# Designing a minibinder against a bacterial STAS/SEC14 domain-containing protein

Target, a bacterial STAS/SEC14 domain-containing protein: MPFKHIVDEEKNIVVLKAKGNVTVMEIISEIQVAISTKRGAGIERRLIDMTEQEFTYNLEDAQKVLKMMNISANVLSSKKIAILFKEIPDSFEFGKLKSLLKSSTLEIEFFTDKVKAAQFLSKPSPKK

Starting binder: MSKKELLKELKEWFEYIKEVRENRKFDKEVRKFFRSNLLFVKTLIEKLKDDDDYKEIREALESSKEFLEEVLEELDEEEDEDEDEDN

The two are predicted to dock like this:
Amino acid sequence: MPFKHIVDEEKNIVVLKAKGNVTVMEIISEIQVAISTKRGAGIERRLIDMTEQEFTYNLEDAQKVLKMMNISANVLSSKKIAILFKEIPDSFEFGKLKSLLKSSTLEIEFFTDKVKAAQFLSKPSPKK
Amino acid sequence: MSKKELLKELKEWFEYIKEVRENRKFDKEVRKFFRSNLLFVKTLIEKLKDDDDYKEIREALESSKEFLEEVLEELDEEEDEDEDEDN
Repeated sequence: MPFKHIVDEEKNIVVLKAKGNVTVMEIISEIQVAISTKRGAGIERRLIDMTEQEFTYNLEDAQKVLKMMNISANVLSSKKIAILFKEIPDSFEFGKLKSLLKSSTLEIEFFTDKVKAAQFLSKPSPKK
Repeated sequence: MSKKELLKELKEWFEYIKEVRENRKFDKEVRKFFRSNLLFVKTLIEKLKDDDDYKEIREALESSKEFLEEVLEELDEEEDEDEDEDN
């Protein structure tokens, strides 16, 4: 399993921790399986912990992942996703990446600080 | 596009993925990816019964096609590694 999957019902969070370097194919596969098995359905907050790997994704690959995450929002009731990396290149164009989500109620944010990721997840989603 | 036409496309895509996965030898990662797409498309078929917004389901189907076509193209390119280059 390329991901460790932890459901924390007390905090109402699903944690997906990548075990070493994972490919875009493996990320998309994990999301597709979660959708089909409804794992963590009804839990609105997700932490995707990528801290055990280097940031190696180009914009095109990241867009594929976010497209699948947006599709999953309607099935799993995902409202907030925090994606945690150890380090993110300054040159990465997050503005372009997030433009894919303009018409979505899903909030996705990227962090290199676990405390800030947790703070983001603890706040309620704005109603739209 | 009608709900009936989209359902037909979803079922045809499901059967295509299943056939390719059964008849072609893949490494473990690719084999799992085809399985996850099978499960995903099956979920889209079930969702179509309850959802009047066909646009999202259509986009999800096209995403599955794009993902799998890219994987197959990459694998076919690897099989052609000894093709001559004159430049």

Nothing was measured in the lab, so every structure and every effect on binding described here is a computed prediction.

## Variant 1: F33Y, N37S

Both mutations lay in the binder's second helix, where Phe33 rested on target Met25, Ile28 and Ser29, and Asn37 hydrogen-bonded to target Gln32. Introducing them was predicted to raise binding, and this became the working design.

Tyr33 kept the Met25 and Ser29 contacts, while Ser37 only grazed Gln32. Binder Phe67 gained contact with target Met25 and Gln32, and binder Glu29 let go of target Thr23 and Met25. The benefit may have come from this repacking, but neither mutation can be credited alone.

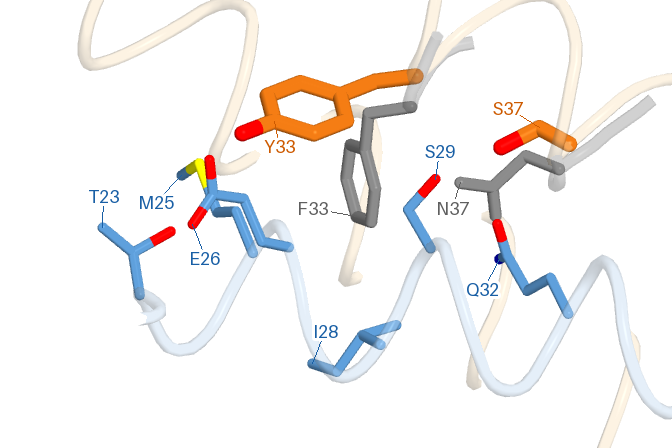
F33Y and N37S near target Thr23, Met25, Glu26, Ile28, Ser29 and Gln32, with old side chains gray, new ones orange and target residues blue. In every panel, a dashed line is a polar contact in that particular model; the description keeps to bonds found in a majority of the models.

## Variant 2: E9A, E19D, V20I

Glu9, Glu19 and Val20, in the binder's first helix, had no lasting contact with the target. With all three mutated, predicted binding held steady, and the working design stayed as it was. The replacements made no lasting contact either, consistent with this helix lying outside the interface.

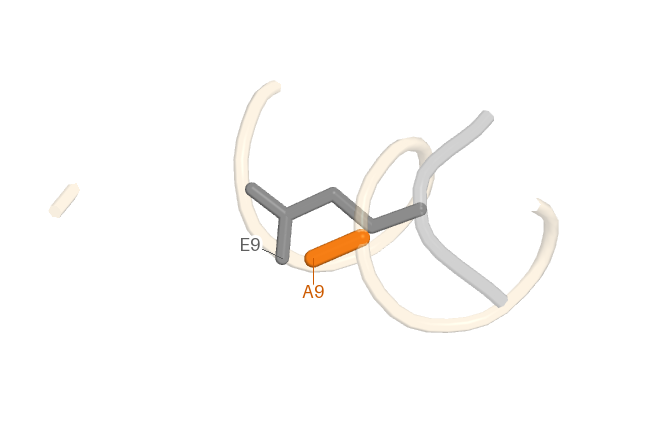
E9A, with no target residue near enough to draw.

## Variant 3: Y33L, F40Q

In the second helix, Tyr33 lay against target Met25 and Ser29, and Phe40 against target Gln32, Ile35 and Met68. Predicted binding deteriorated sharply after these mutations, and they were dropped.

The binder could no longer be placed reliably. Removing two aromatic rings probably cost too much nonpolar surface, with polar glutamine a poor partner for isoleucine and methionine.

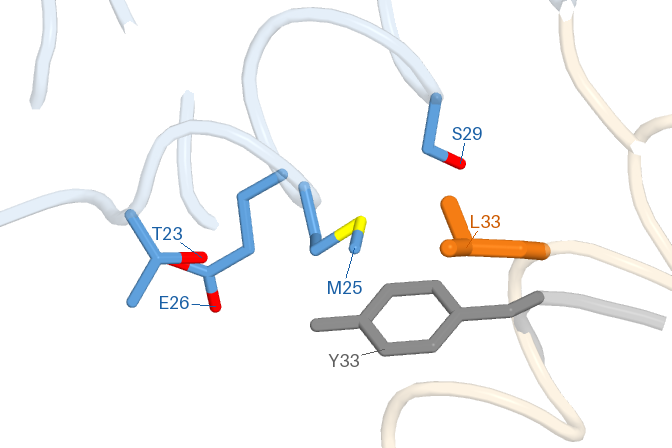
Y33L beside target Thr23, Met25, Glu26 and Ser29.

## Variant 4: S37D, E59M

Ser37 only brushed target Gln32, as third-helix Glu59 did target Ile71. The computed result was essentially unaltered binding, so the mutations were not kept.

Asp37 packed against Gln32 and hydrogen-bonded to it, including through backbone, while Met59 stayed at the margin of Ile71. The added bonds may have done little more than repay the cost of stripping water from a carboxylate.

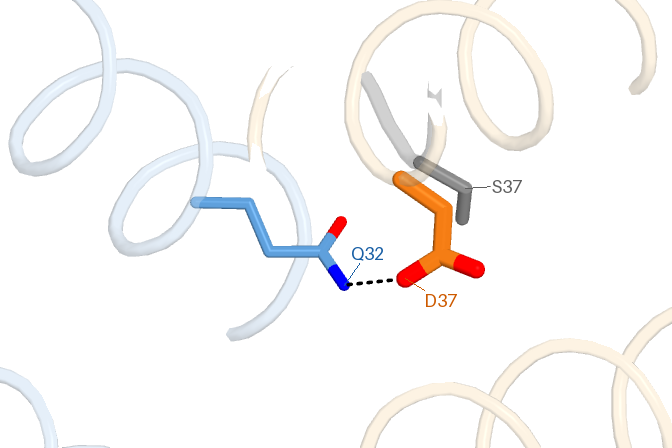
S37D beside target Gln32.

## Variant 5: Y33K, E66L

Tyr33 covered target Met25 and Ser29, while third-helix Glu66 had only a glancing contact with target Lys67. Once mutated at both sites, the binder was predicted to bind far more loosely, and the variant was discarded.

No dependable arrangement of the complex emerged. A flexible, charged lysine is plausibly a poor substitute for a ring over Met25, although the loss of an acid near Lys67 may also have mattered.

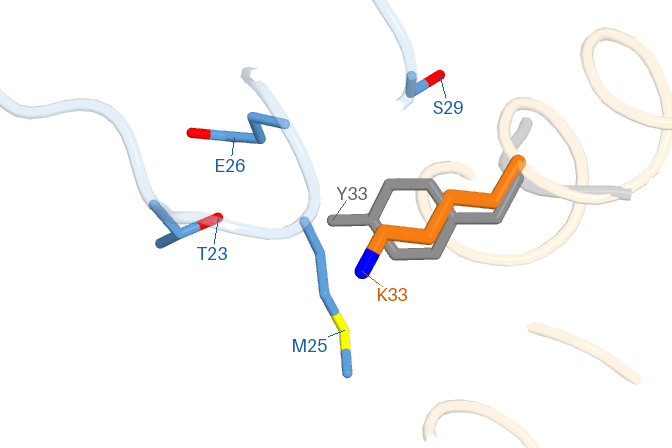
Y33K laid onto the earlier design's pose, with target Thr23, Met25, Glu26 and Ser29.

## Variant 6: T43S, A60P, E70M

Second-helix Thr43 packed against target Ile35 and Ser36. In the third helix, Ala60 touched target Ile71, and Glu70 leaned on target Met25 and Lys64, forming a salt bridge with the latter. Of the two designs, the working design was by far the better predicted binder, and it was retained.

Ser43, a methyl group smaller, lost Ile35. Met70 still touched Lys64 but could not pair with its charge. Pro60 still reached Ile71, yet proline lacks the amide hydrogen a helix needs. Any of these could have contributed.

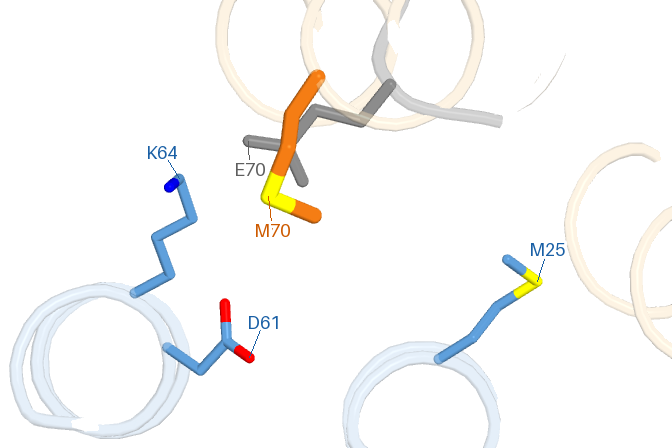
E70M with target Met25, Asp61 and Lys64.

## Variant 7: E29D, S64H

Second-helix Glu29 sat near the like charge of target Glu26, and third-helix Ser64 had no stable partner on the target. The two mutations were predicted to raise binding, giving a new working design.

The binder shifted on the target. Asp29 hydrogen-bonded to target Thr23 and packed against Met25 and Glu26, while His64 reached target Gln32 with a hydrogen bond. Binder Lys32 formed a salt bridge with target Glu26, and Tyr33 gained target Ile28 and a backbone hydrogen bond with Ser29. These polar pairings plausibly helped, though the shift makes their contributions hard to separate.

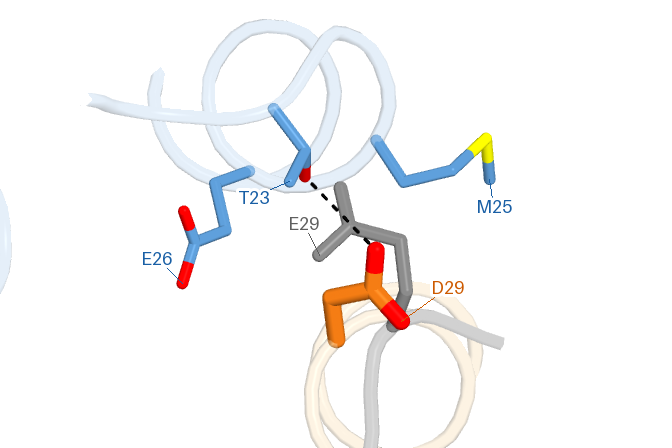
E29D with target Thr23, Met25 and Glu26, the old binder laid onto the new pose.

## Variant 8: A60N, H64W

Along the third helix, Ala60 skimmed target Ile71 and Val75, and His64 held its hydrogen bond to target Gln32. With these mutations, predicted binding weakened greatly, and neither was carried forward.

Neither new residue kept a steady contact. The binder moved, bringing its Glu9 and Leu10 onto target Ile71 and pulling Asp29 away from target Thr23 and Met25. The larger side chains, especially tryptophan, may not have fitted the previous arrangement.

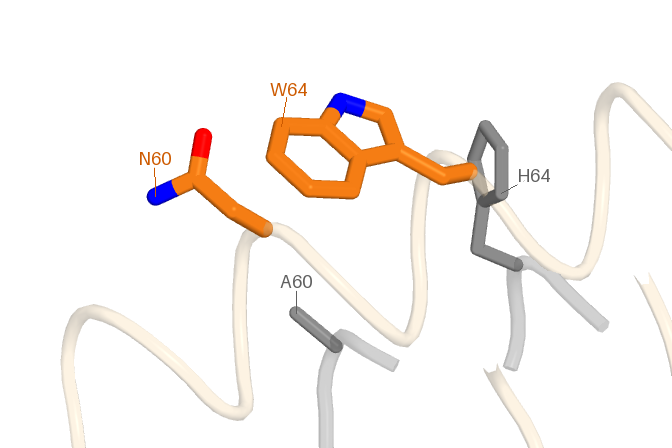
H64W and A60N, the old binder laid onto the new pose, with no target residue near enough to draw.

## Variant 9: D29E, E56G, S63Q

Asp29 hydrogen-bonded to target Thr23 and touched Met25 and Glu26. In the third helix, Glu56 just grazed target Asn74, and Ser63 packed against target Ile71. Predicted binding improved after the three mutations, and the variant became the working design.

Gln63 kept Ile71 and added a hydrogen bond to Asn74, a natural pairing of two amides. The restored Glu29 merely packed against Thr23, and Gly56 made only faint contact with target Asn74 and Val75. Binder Ser36 regained a hydrogen bond to target Ser29, and Leu39 met target Val33, while the Lys32 salt bridge was lost. Glutamine's longer reach is an appealing explanation, but it was not tested alone.

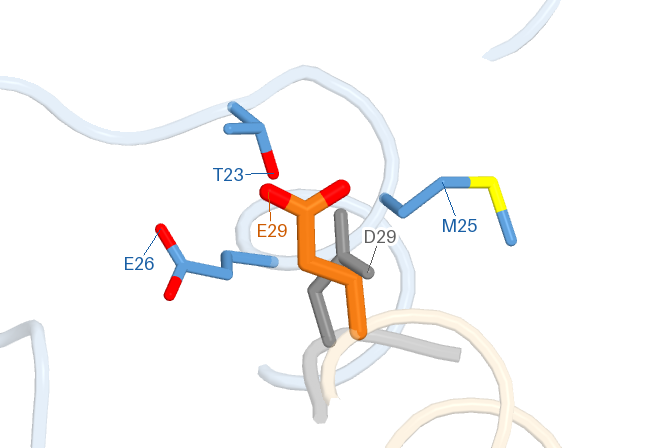
D29E beside target Thr23, Met25 and Glu26.

## Variant 10: K32Y, E74D

Second-helix Lys32 lightly touched target Glu26 and Ser29. Third-helix Glu74 formed a salt bridge with target Lys64, close to the like charge of target Glu60. Weaker binding was computed for this pair, so it was set aside.

Tyr32 spread over target Met1, Ser29, Glu30 and Val33, hydrogen-bonding to Glu30, and Asp74 kept the salt bridge. However, binder Ser36 lost its bond to target Ser29, and Leu39 left target Val33. The ring may have gained its contacts at its neighbors' expense.

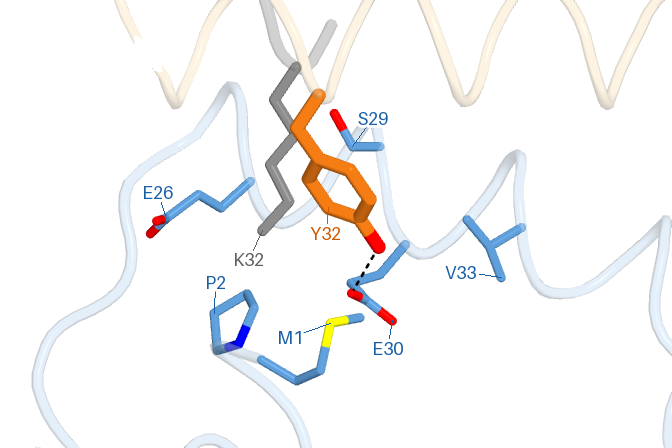
K32Y with target Met1, Pro2, Glu26, Ser29, Glu30 and Val33.

## Variant 11: K42R, D53N

Second-helix Lys42 had no persistent target contact, and Asp53, in a loop, only skirted target Asn74. With both mutations in place, the binder was predicted to bind far more loosely, and the working design stood.

Arg42 and Asn53 were just as peripheral. Binder Phe40 traded target Ile71 for Met68, and the links from Ser36 to target Ser29 and Leu39 to target Val33 disappeared. The contacts do not readily explain so large a drop.

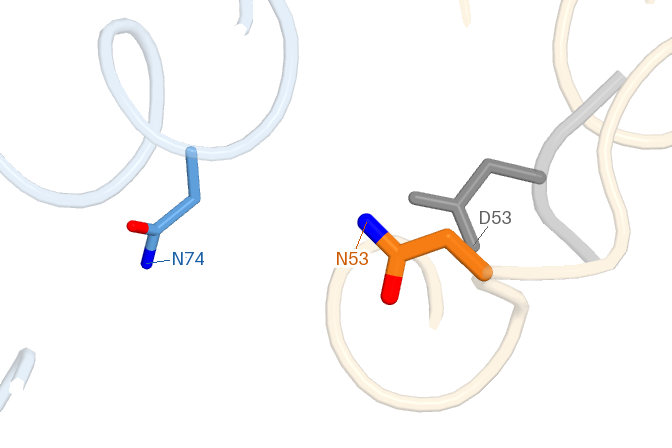
D53N beside target Asn74.

## Variant 12: S37G, F40M, K47L

Along the second helix, Ser37 now hydrogen-bonded to target Gln32, Phe40 nestled among target Gln32, Ile35, Ile71 and Ser72, and Lys47 lay on target Val75. Between variant and working design, the prediction strongly favored the working design, which was kept.

The variant found no convincing position on the target. Methionine is hydrophobic but lacks phenylalanine's rigid, flat face, and glycine both removes a hydroxyl and loosens a helix. Either could be responsible, and Leu47 cannot be cleared.

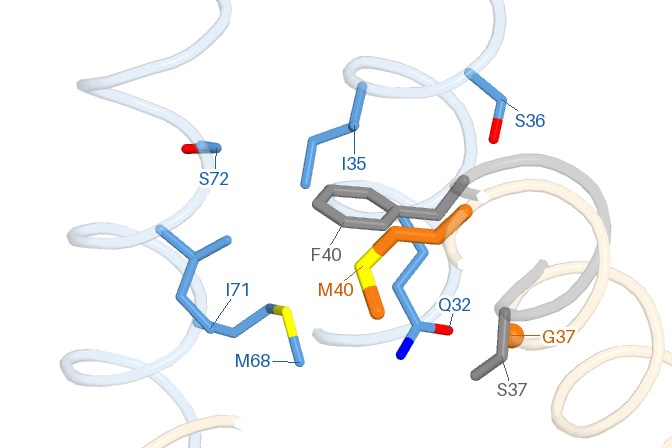
F40M and S37G with target Gln32, Ile35, Ser36, Met68, Ile71 and Ser72.

## Variant 13: F40K, F67L

Phe40 occupied its site around target Ile35 and Ile71, while third-helix Phe67 packed against target Ile28, Lys64, Lys67, Met68 and Ile71. Introducing these mutations was predicted to lower binding severely, and they were rejected.

The placement of the binder became uncertain. Lysine would bring a charge into a largely nonpolar site, and leucine would probably underfill the adjacent one.

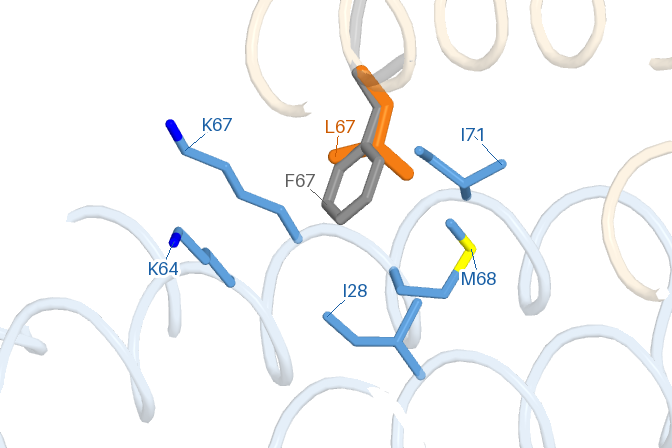
F67L laid onto the earlier design's pose, with target Ile28, Lys64, Lys67, Met68 and Ile71.

## Variant 14: K32F, Q63G

Lys32 sat at the fringe of target Glu26 and Ser29, and Gln63 both packed against target Ile71 and hydrogen-bonded to Asn74. With these mutations, predicted binding weakened, and the working design was unchanged.

Gly63 lost the hydrogen bond and most of the packing. Phe32 reached target Pro2, Ser29 and Val33, but binder Ser36 and Leu39 lost the same contacts as with Tyr32. That repetition hints that a ring fits poorly here, though losing Gln63 could equally explain the decline.

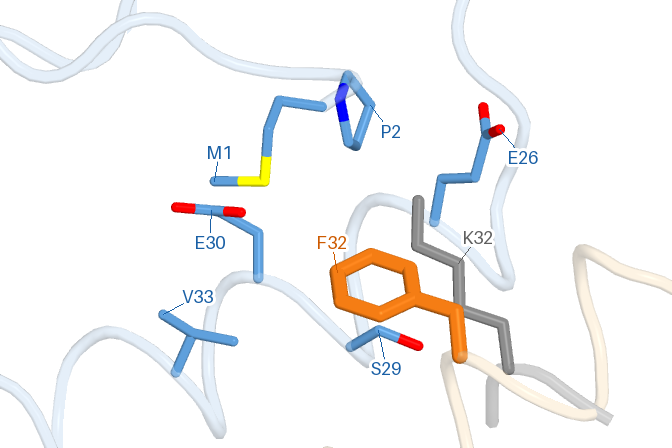
K32F with target Met1, Pro2, Glu26, Ser29, Glu30 and Val33.

## Variant 15: S36R, F67W, E74Q

Binder Ser36 hydrogen-bonded to target Ser29 and Gln32, Phe67 filled its site by target Ile28 and Met68, and Glu74 paired with target Lys64. Predicted binding deteriorated drastically after these mutations, and none was kept.

No trustworthy complex was obtained. Arginine and tryptophan may both have been too large for these close-fitting positions, and neutral glutamine cannot form a salt bridge.

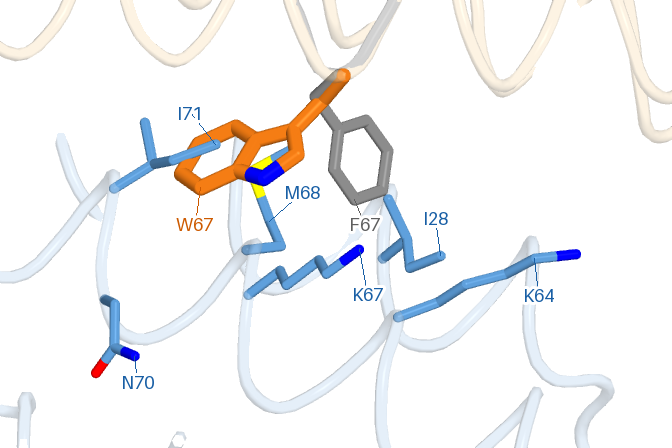
F67W laid onto the earlier design's pose, with target Ile28, Lys64, Lys67, Met68, Asn70 and Ile71.

## Variant 16: E29D, D80A

Glu29 rested on target Thr23, and Asp80, in the binder's tail, had no regular target contact. Computed binding was about the same, so the mutations were not adopted.

Asp29 recovered the hydrogen bond to Thr23, and binder Lys32 its salt bridge with target Glu26, while Ala80 stayed out of contact. Either acid therefore seemed acceptable at position 29, suggesting that the gains in variants 7 and 9 owed more to their other mutations.

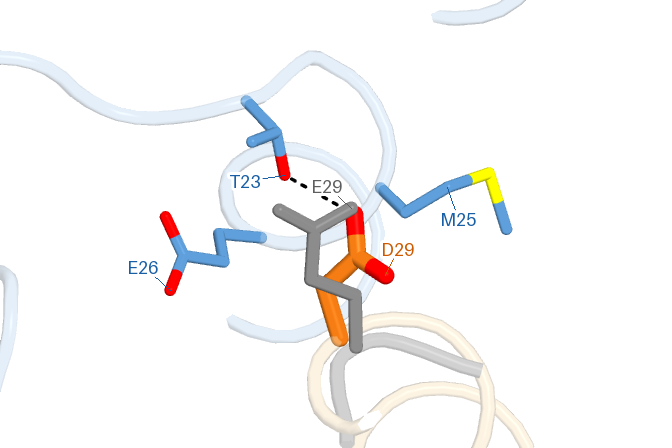
E29D beside target Thr23, Met25 and Glu26.

## The final design

Variant 9 was the best overall, with a confidently modelled interface and far better predicted binding than the start. It differed from the starting binder by F33Y, N37S, E56G, S63Q and S64H.

Final binder: MSKKELLKELKEWFEYIKEVRENRKFDKEVRKYFRSSLLFVKTLIEKLKDDDDYKGIREALEQHKEFLEEVLEELDEEEDEDEDEDN

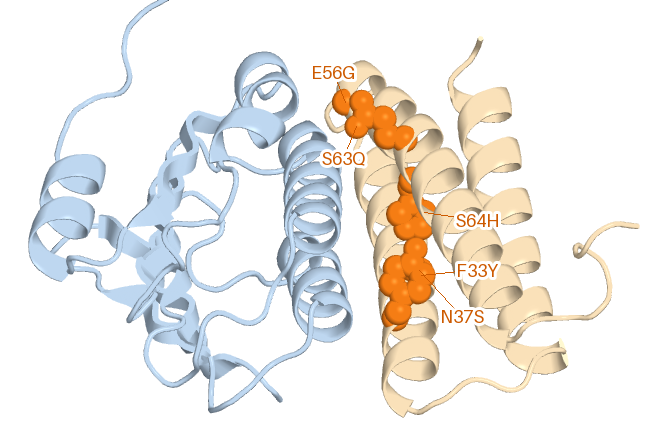
The whole final complex, with the target pale blue, the binder pale orange and side chains that differ from the start as orange spheres.

## What this target wants from a binder

The predictions favored an aromatic core on the binder's second and third helices: Tyr33 over target Met25 and Ile28, Phe40 against target Ile35 and Ile71, and Phe67 among target Ile28, Met68 and Ile71. Every variant that replaced Tyr33 or either phenylalanine fared far worse, although each carried more than one mutation. Binder Leu39, Thr43, Leu44 and Lys47 extended the packing over target Val33, Ile35 and Val75.

Around that core, the predictions favored neutral hydrogen-bonding side chains. Binder Ser36, Ser37 and His64 converged on target Gln32, and Gln63 reached target Asn74. Acids at binder positions 70 and 74 complemented target Lys67 and Lys64. Position 29 accepted either acid, position 37 tolerated aspartate, and the first-helix mutations made little difference.

The predictions argued against charged or nonaromatic replacements in the core, bulky residues at binder positions 32, 36 and 64, tryptophan at 67, and proline or asparagine at 60, though all were tried alongside other changes. Extra contacts alone did not improve predicted binding, and even mild peripheral mutations could accompany a large loss.